Mutations in a minibinder against a Sel1 repeat protein

The target is a Sel1 domain repeat-containing protein from Candidatus Amoebophilus asiaticus.

Target sequence: MYQYGESVDKDYVKVVGWYQKAAAQGLARAQHNLGILYANGRGINKDEEQAVAWHQKAAEQGNMYAQNNLGDMYHKGWGVEKNDIKALKWYERAASQGDAEVQYNLERMYYNGWG

Starting binder sequence: MSKSKEEKELEKAAEEALEELEEKGDLELIVKLLEGIPRVIEALGLDYDINRALYYALLALAEKAEEDEDYEEFTDEEIDSAIKKAIKKMKKEQ

All structures and effects on binding described here are computed predictions, not measurements.

Q: The first parent, or best design so far, is the starting binder. Trial 1 makes L34E and E42K in its second helix. L34 rests on target W18 and Y19, and E42 forms a salt bridge with target R42. What is the predicted effect on binding?

A: Decline. It is large, and the variant cannot be placed reliably. A charge probably suits the aromatic patch badly, while K42 could repel target R42.

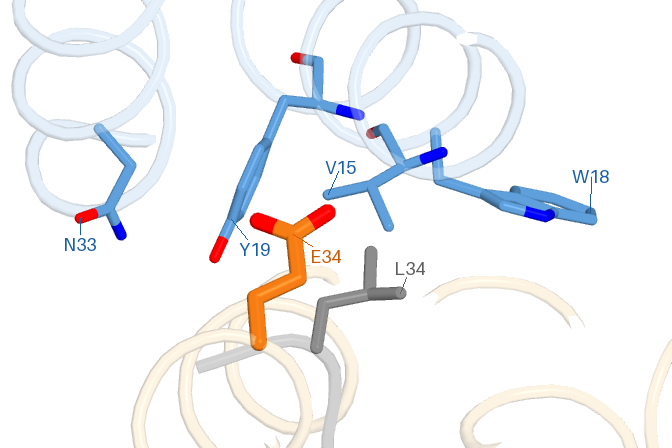
L34E overlaid on the parent beside target V15, W18, Y19 and N33, with the old side chain gray, the new one orange and target residues blue. Only one of the repeated predictions is pictured each time, with dashes for its possible hydrogen bonds; only those that persist from model to model count as bonds in the text.

Q: Trial 2 makes Y48H in a binder loop and L54F in helix 3. Y48 grazes target V8 and D11, and L54 grazes target W18. Might this variant be expected to bind more poorly?

A: Yes, much poorer binding is expected, and its position on the target is uncertain. Such light original contacts do not explain the loss.

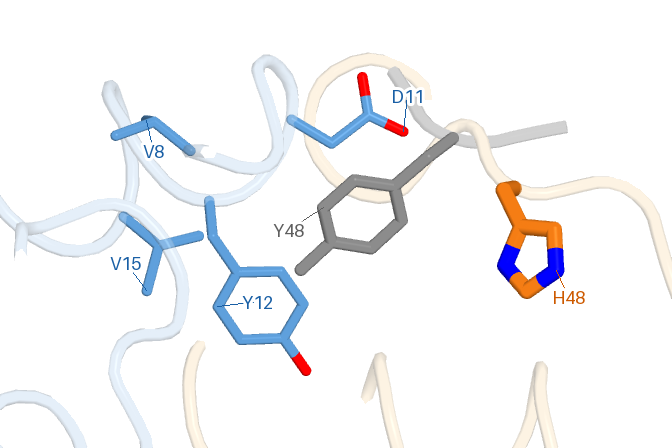
Y48H with target V8, D11, Y12 and V15.

Q: Trial 3 combines L27A and D47E. Binder L27, in helix 2, lies against target Q25, while loop residue D47 has no lasting contact. Is the variant predicted to bind better than the parent?

A: No, it is predicted to be a far poorer binder, with no dependable docking. Alanine may be too short to replace leucine's packing, though D47E could contribute.

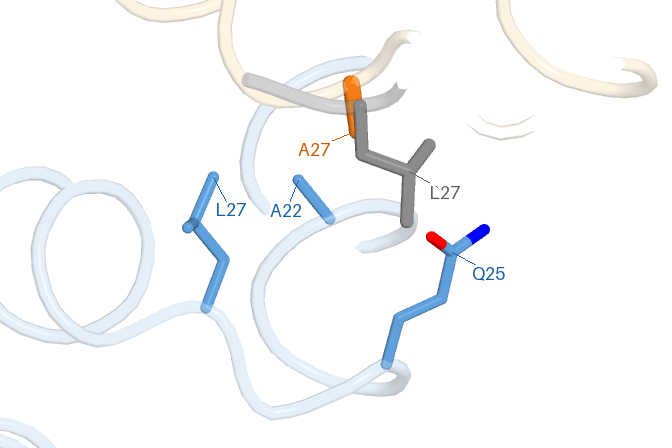
L27A with target A22, Q25 and L27.

Q: Trial 4 makes L18I in helix 1 and V31N in helix 2. L18 touches target W18, and V31 sits against target Y19 and R29. What verdict describes the expected change in binding?

A: Decline. The drop is steep and no clear binding mode emerges. Asparagine may be too polar for valine's site, and isoleucine's different branching may fit the tryptophan less well.

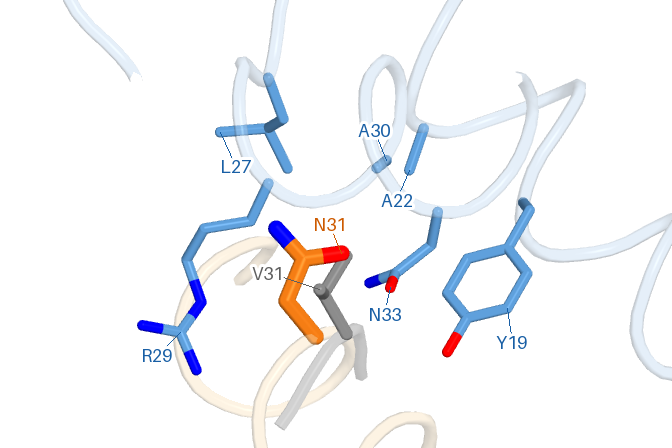
V31N overlaid on the parent near target Y19, A22, L27, R29, A30 and N33.

Q: Trial 5 makes L34K and E42N, replacing the leucine on target W18 and Y19 and the glutamate paired with target R42. Should we expect weaker binding?

A: Yes, far weaker binding is predicted, without a trustworthy placement. Together with trial 1, this suggests that the aromatic patch dislikes either charge, although both trials also remove the salt bridge.

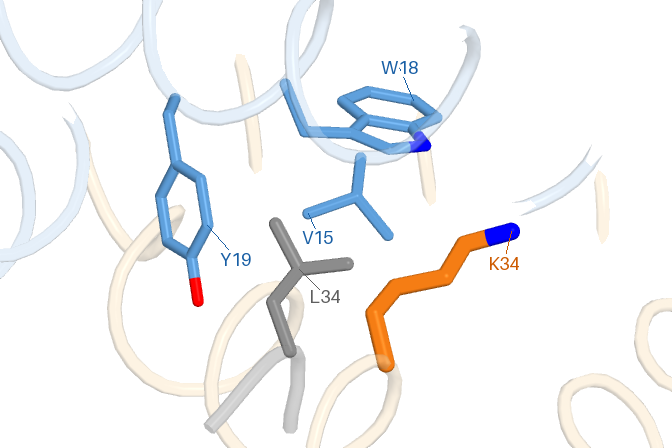
L34K with target V15, W18 and Y19.

Q: Trial 6 makes E11S and L27Q. E11, in helix 1, forms a salt bridge with target K14, and binder L27 meets target Q25. Would this be the better binder in the predictions?

A: No, it is predicted to be much poorer, and where it sits is unresolved. Serine cannot keep the ion pair and glutamine offers less nonpolar surface, so either could be responsible.

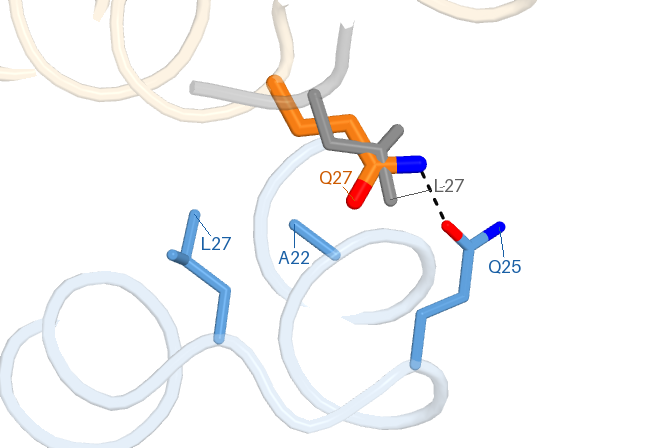
L27Q with target A22, Q25 and L27.

Q: Trial 7 pairs L34E with Y48L. L34 covers target W18 and Y19, while Y48 only brushes target V8 and D11. Sum up the computed effect on binding.

A: Decline. It is again large, with no reliable complex. Binder E42 is intact this time, which strengthens the suspicion against L34E, but Y48 also changed in unsuccessful trial 2 and may matter too.

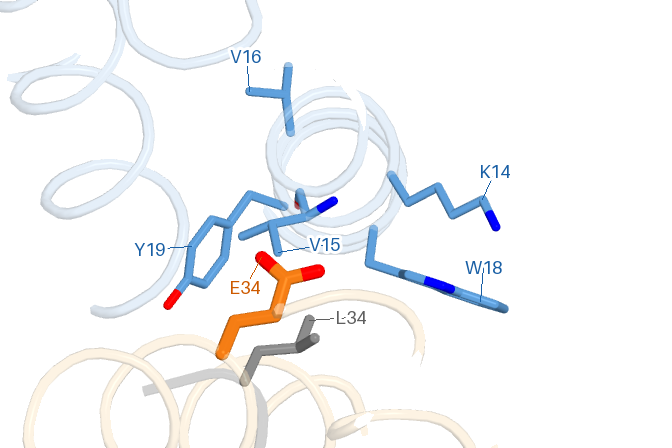
L34E overlaid on the parent near target K14, V15, V16, W18 and Y19.

Q: Trial 8 makes L27P, L34A and Y56K. The two leucines contact target Q25 and the W18 and Y19 pair, respectively, while Y56 in helix 3 has no regular contact. Might binding be expected to suffer?

A: Yes, it is expected to suffer badly, and the docking is uncertain. Alanine probably leaves the aromatic rings poorly covered, and proline may distort helix 2.

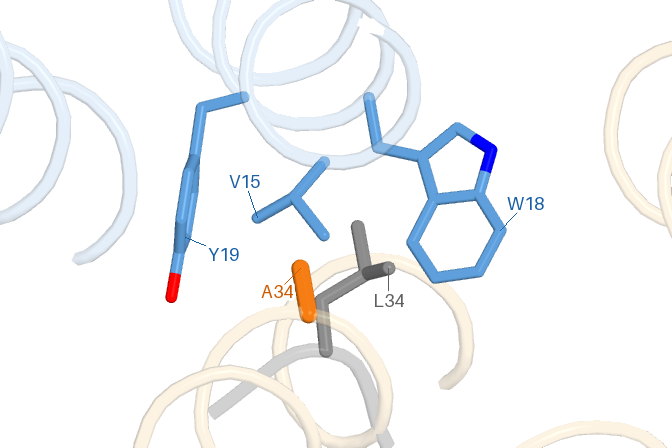
L34A with target V15, W18 and Y19.

Q: Trial 9 makes P38M and K88E. P38, in helix 2, rests on target Y12, and K88, in helix 4, has no sustained contact. Is this predicted to outdo the parent?

A: Yes, it is predicted to bind better and becomes the parent. M38 reaches both target Y12 and Y19, while E88 still makes no steady contact. Binder N51 now touches target K14 and hydrogen bonds to the backbone of target D11, although binder K32 comes close to the like-charged target R29. A long, flexible nonpolar chain spanning the tyrosines is a plausible cause, but P38M is not tested alone.

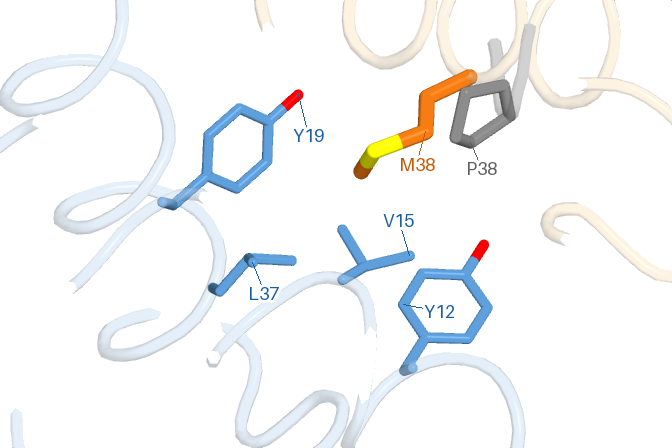
P38M with target Y12, V15, Y19 and L37, the two binders overlaid.

Q: Trial 10 makes E22F, E28Q and L34M. E22, in helix 1, touches target W18 and forms a salt bridge with target K21. E28, in helix 2, grazes target L27, and L34 now covers target V15, W18 and Y19. How is binding predicted to change?

A: Decline. It is large, although F22 touches target W18, K21 and Q25, Q28 rests on target L27, and M34 keeps leucine's partners. The salt bridge is gone, binder L27 leaves target W18, and both M38's packing and E35's backbone hydrogen bond with target Y19 disappear. These losses may outweigh the new contacts, which also include binder M38 with target V15 and binder I50 with target D11.

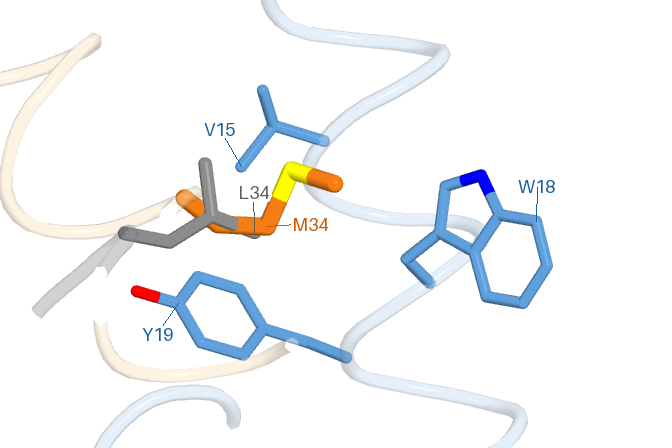
L34M with target V15, W18 and Y19.

Q: Trial 11 makes L18M and L34Q. Both leucines lie against target W18, and L34 also meets target V15 and Y19. Is poorer binding to be expected?

A: Yes, much poorer binding is expected, with no convincing placement. Even an uncharged polar group may be unsuitable at binder position 34, though L18M could share the blame.

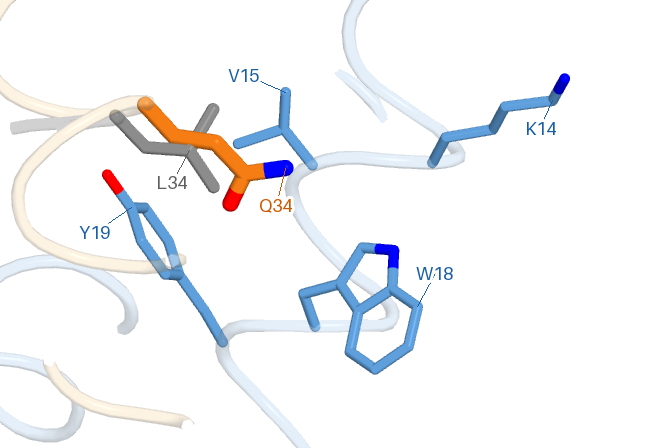
L34Q with target K14, V15, W18 and Y19.

Q: Trial 12 makes L27K and N51D. In this parent, binder L27 contacts target W18, K21, A22 and Q25. N51, in helix 3, touches target K14 and hydrogen bonds to the backbone of target D11. Do the predictions prefer the variant?

A: No, it is predicted to bind far worse, and its orientation is unclear. Lysine could be repelled by target K21, while aspartate loses the amide hydrogen-bond donor and brings negative charge near target D11.

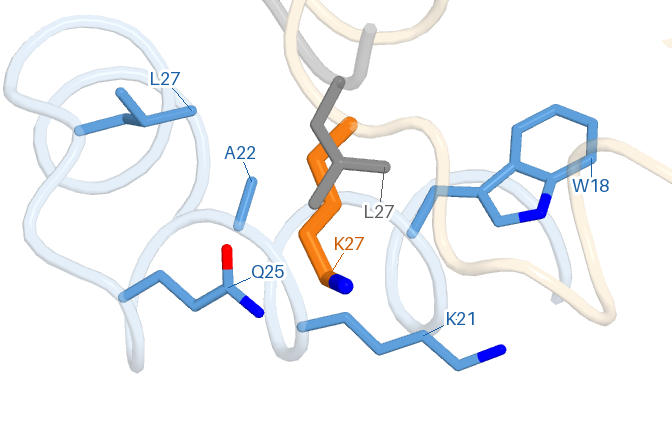
L27K with target W18, K21, A22, Q25 and L27.

Q: Trial 13 makes L21I in helix 1, plus L54F and L59V in helix 3. None of these leucines touches the target consistently in this parent. What word captures the predicted effect on binding?

A: Improvement. All three mutations carry forward. F54 just brushes target W18, and I21 and V59 make no steady contact. Binder V40 and L44 now meet target W114 and binder I50 meets target D11, while binder E22 loses its packing against target K21. The mutated residues' contacts explain little, so internal repacking may be involved. L54F is tolerated here, hinting that Y48H was the problem in trial 2, though the background differs.

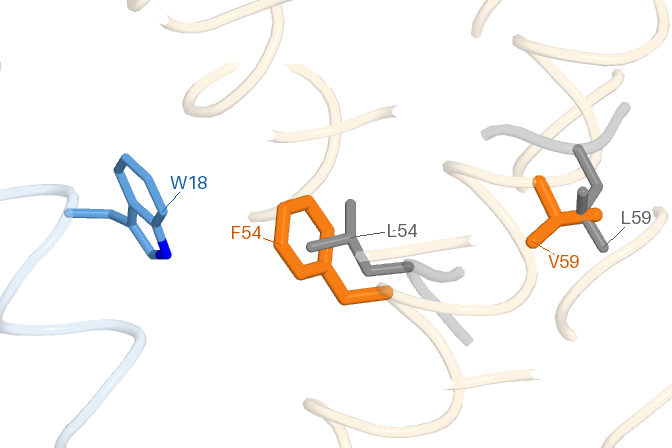
L54F and L59V with target W18, the two binders overlaid.

Q: Trial 14 makes A17I and E42M. A17, in helix 1, has no lasting target contact, and binder E42 now only grazes target R42. Might the variant be expected to bind less well?

A: No, it is predicted to bind better and becomes the parent. M42 settles against target Y12, while I17 makes no regular contact. The contacts with target W114 vanish, as does a salt bridge between binder D80 and target R108. Trading a marginal polar contact for nonpolar packing probably helps, in a way K42 and N42 would be less suited to, but A17I may also contribute.

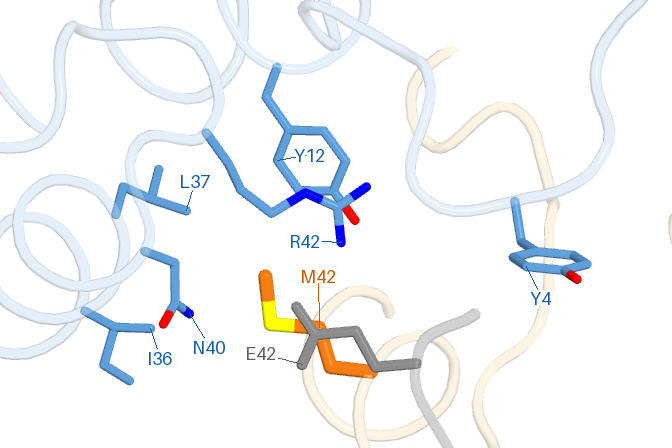
E42M with target Y4, Y12, I36, L37, N40 and R42.

Q: Trial 15 makes L18F and L34Q. L18 still touches target W18, and L34 still covers target V15, W18 and Y19. Is this expected to be a better binder than the parent?

A: No, it is expected to be far poorer, with no reliable docking. The improved parent does not rescue the pairing of L34Q with a change at binder position 18. Glutamine's polarity, phenylalanine's bulk or both may disturb the packing around target W18.

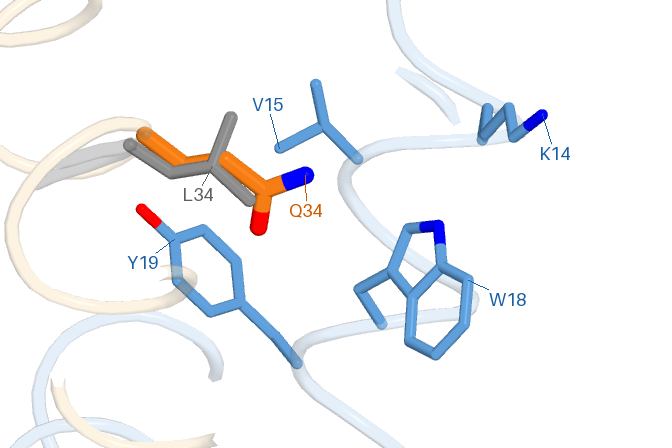
L34Q with target K14, V15, W18 and Y19.

Q: Trial 16 makes E22D, E28K and K32R. E22 touches target W18 and pairs with target K21, E28 skims target L27, and K32, in helix 2, lies against the like-charged target R29. Give the predicted effect on binding.

A: Decline. It is large, and the binder shifts on the target. D22 keeps the salt bridge and touches target W18 and K21, while K28 rests on target L27. R32 stays near target R29 but no longer packs against it. Extra positive charge around that arginine may be unfavorable, although no single mutation is isolated.

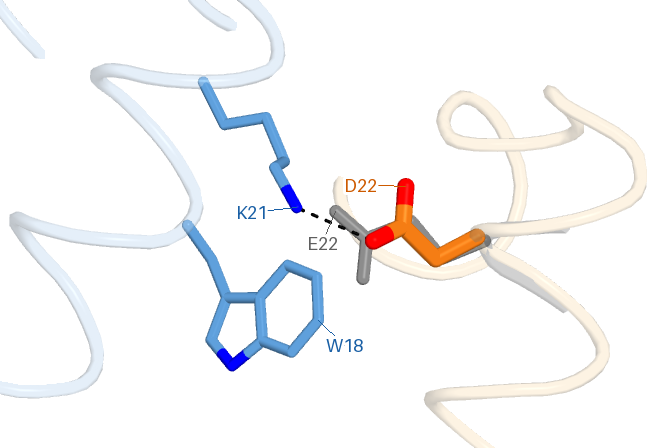
E22D with target W18 and K21, the two binders overlaid.

The best design comes from trial 14 and carries A17I, L21I, P38M, E42M, L54F, L59V and K88E. Its interface is confidently modelled, and it is predicted to bind far better than the starting binder.

Final binder sequence: MSKSKEEKELEKAAEEILEEIEEKGDLELIVKLLEGIMRVIMALGLDYDINRAFYYALVALAEKAEEDEDYEEFTDEEIDSAIKKAIEKMKKEQ

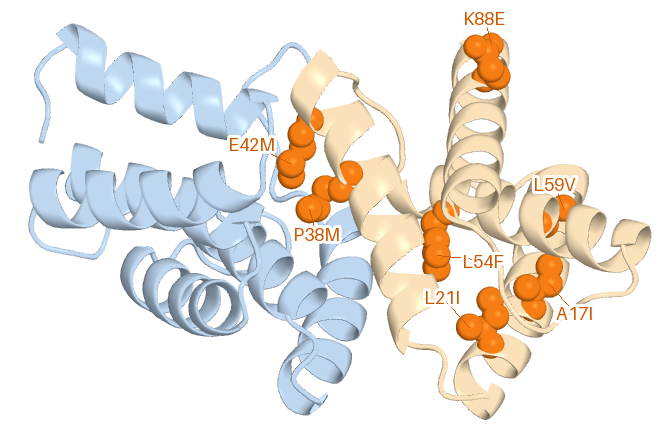
The final complex, with the target pale blue, the binder pale orange and side chains that differ from the start as orange spheres.

The predictions favor a binder that covers target Y12, V15, W18 and Y19 with nonpolar side chains. Binder L18, L27, I30 and L34 gather around target W18, V31 meets target Y19, and I50 covers target Y12 and V15. Methionines at binder positions 38 and 42 extend this surface over target Y12, with M38 also reaching target Y19, N33 and L37. Among polar contacts, the favored design pairs binder E22 with target K21 and binder E35 with target R29. E35 also hydrogen bonds to target Y19 and N33, and binder N51 to the backbone of target D11.

The predictions disfavor replacing binder L34 or L27, especially with charged, polar or small residues. Variants that alter binder L18, V31 or Y48, or add positive charge around target R29, also fare poorly. Every trial changes several residues, so these preferences remain inferences, best supported at binder positions 34 and 27.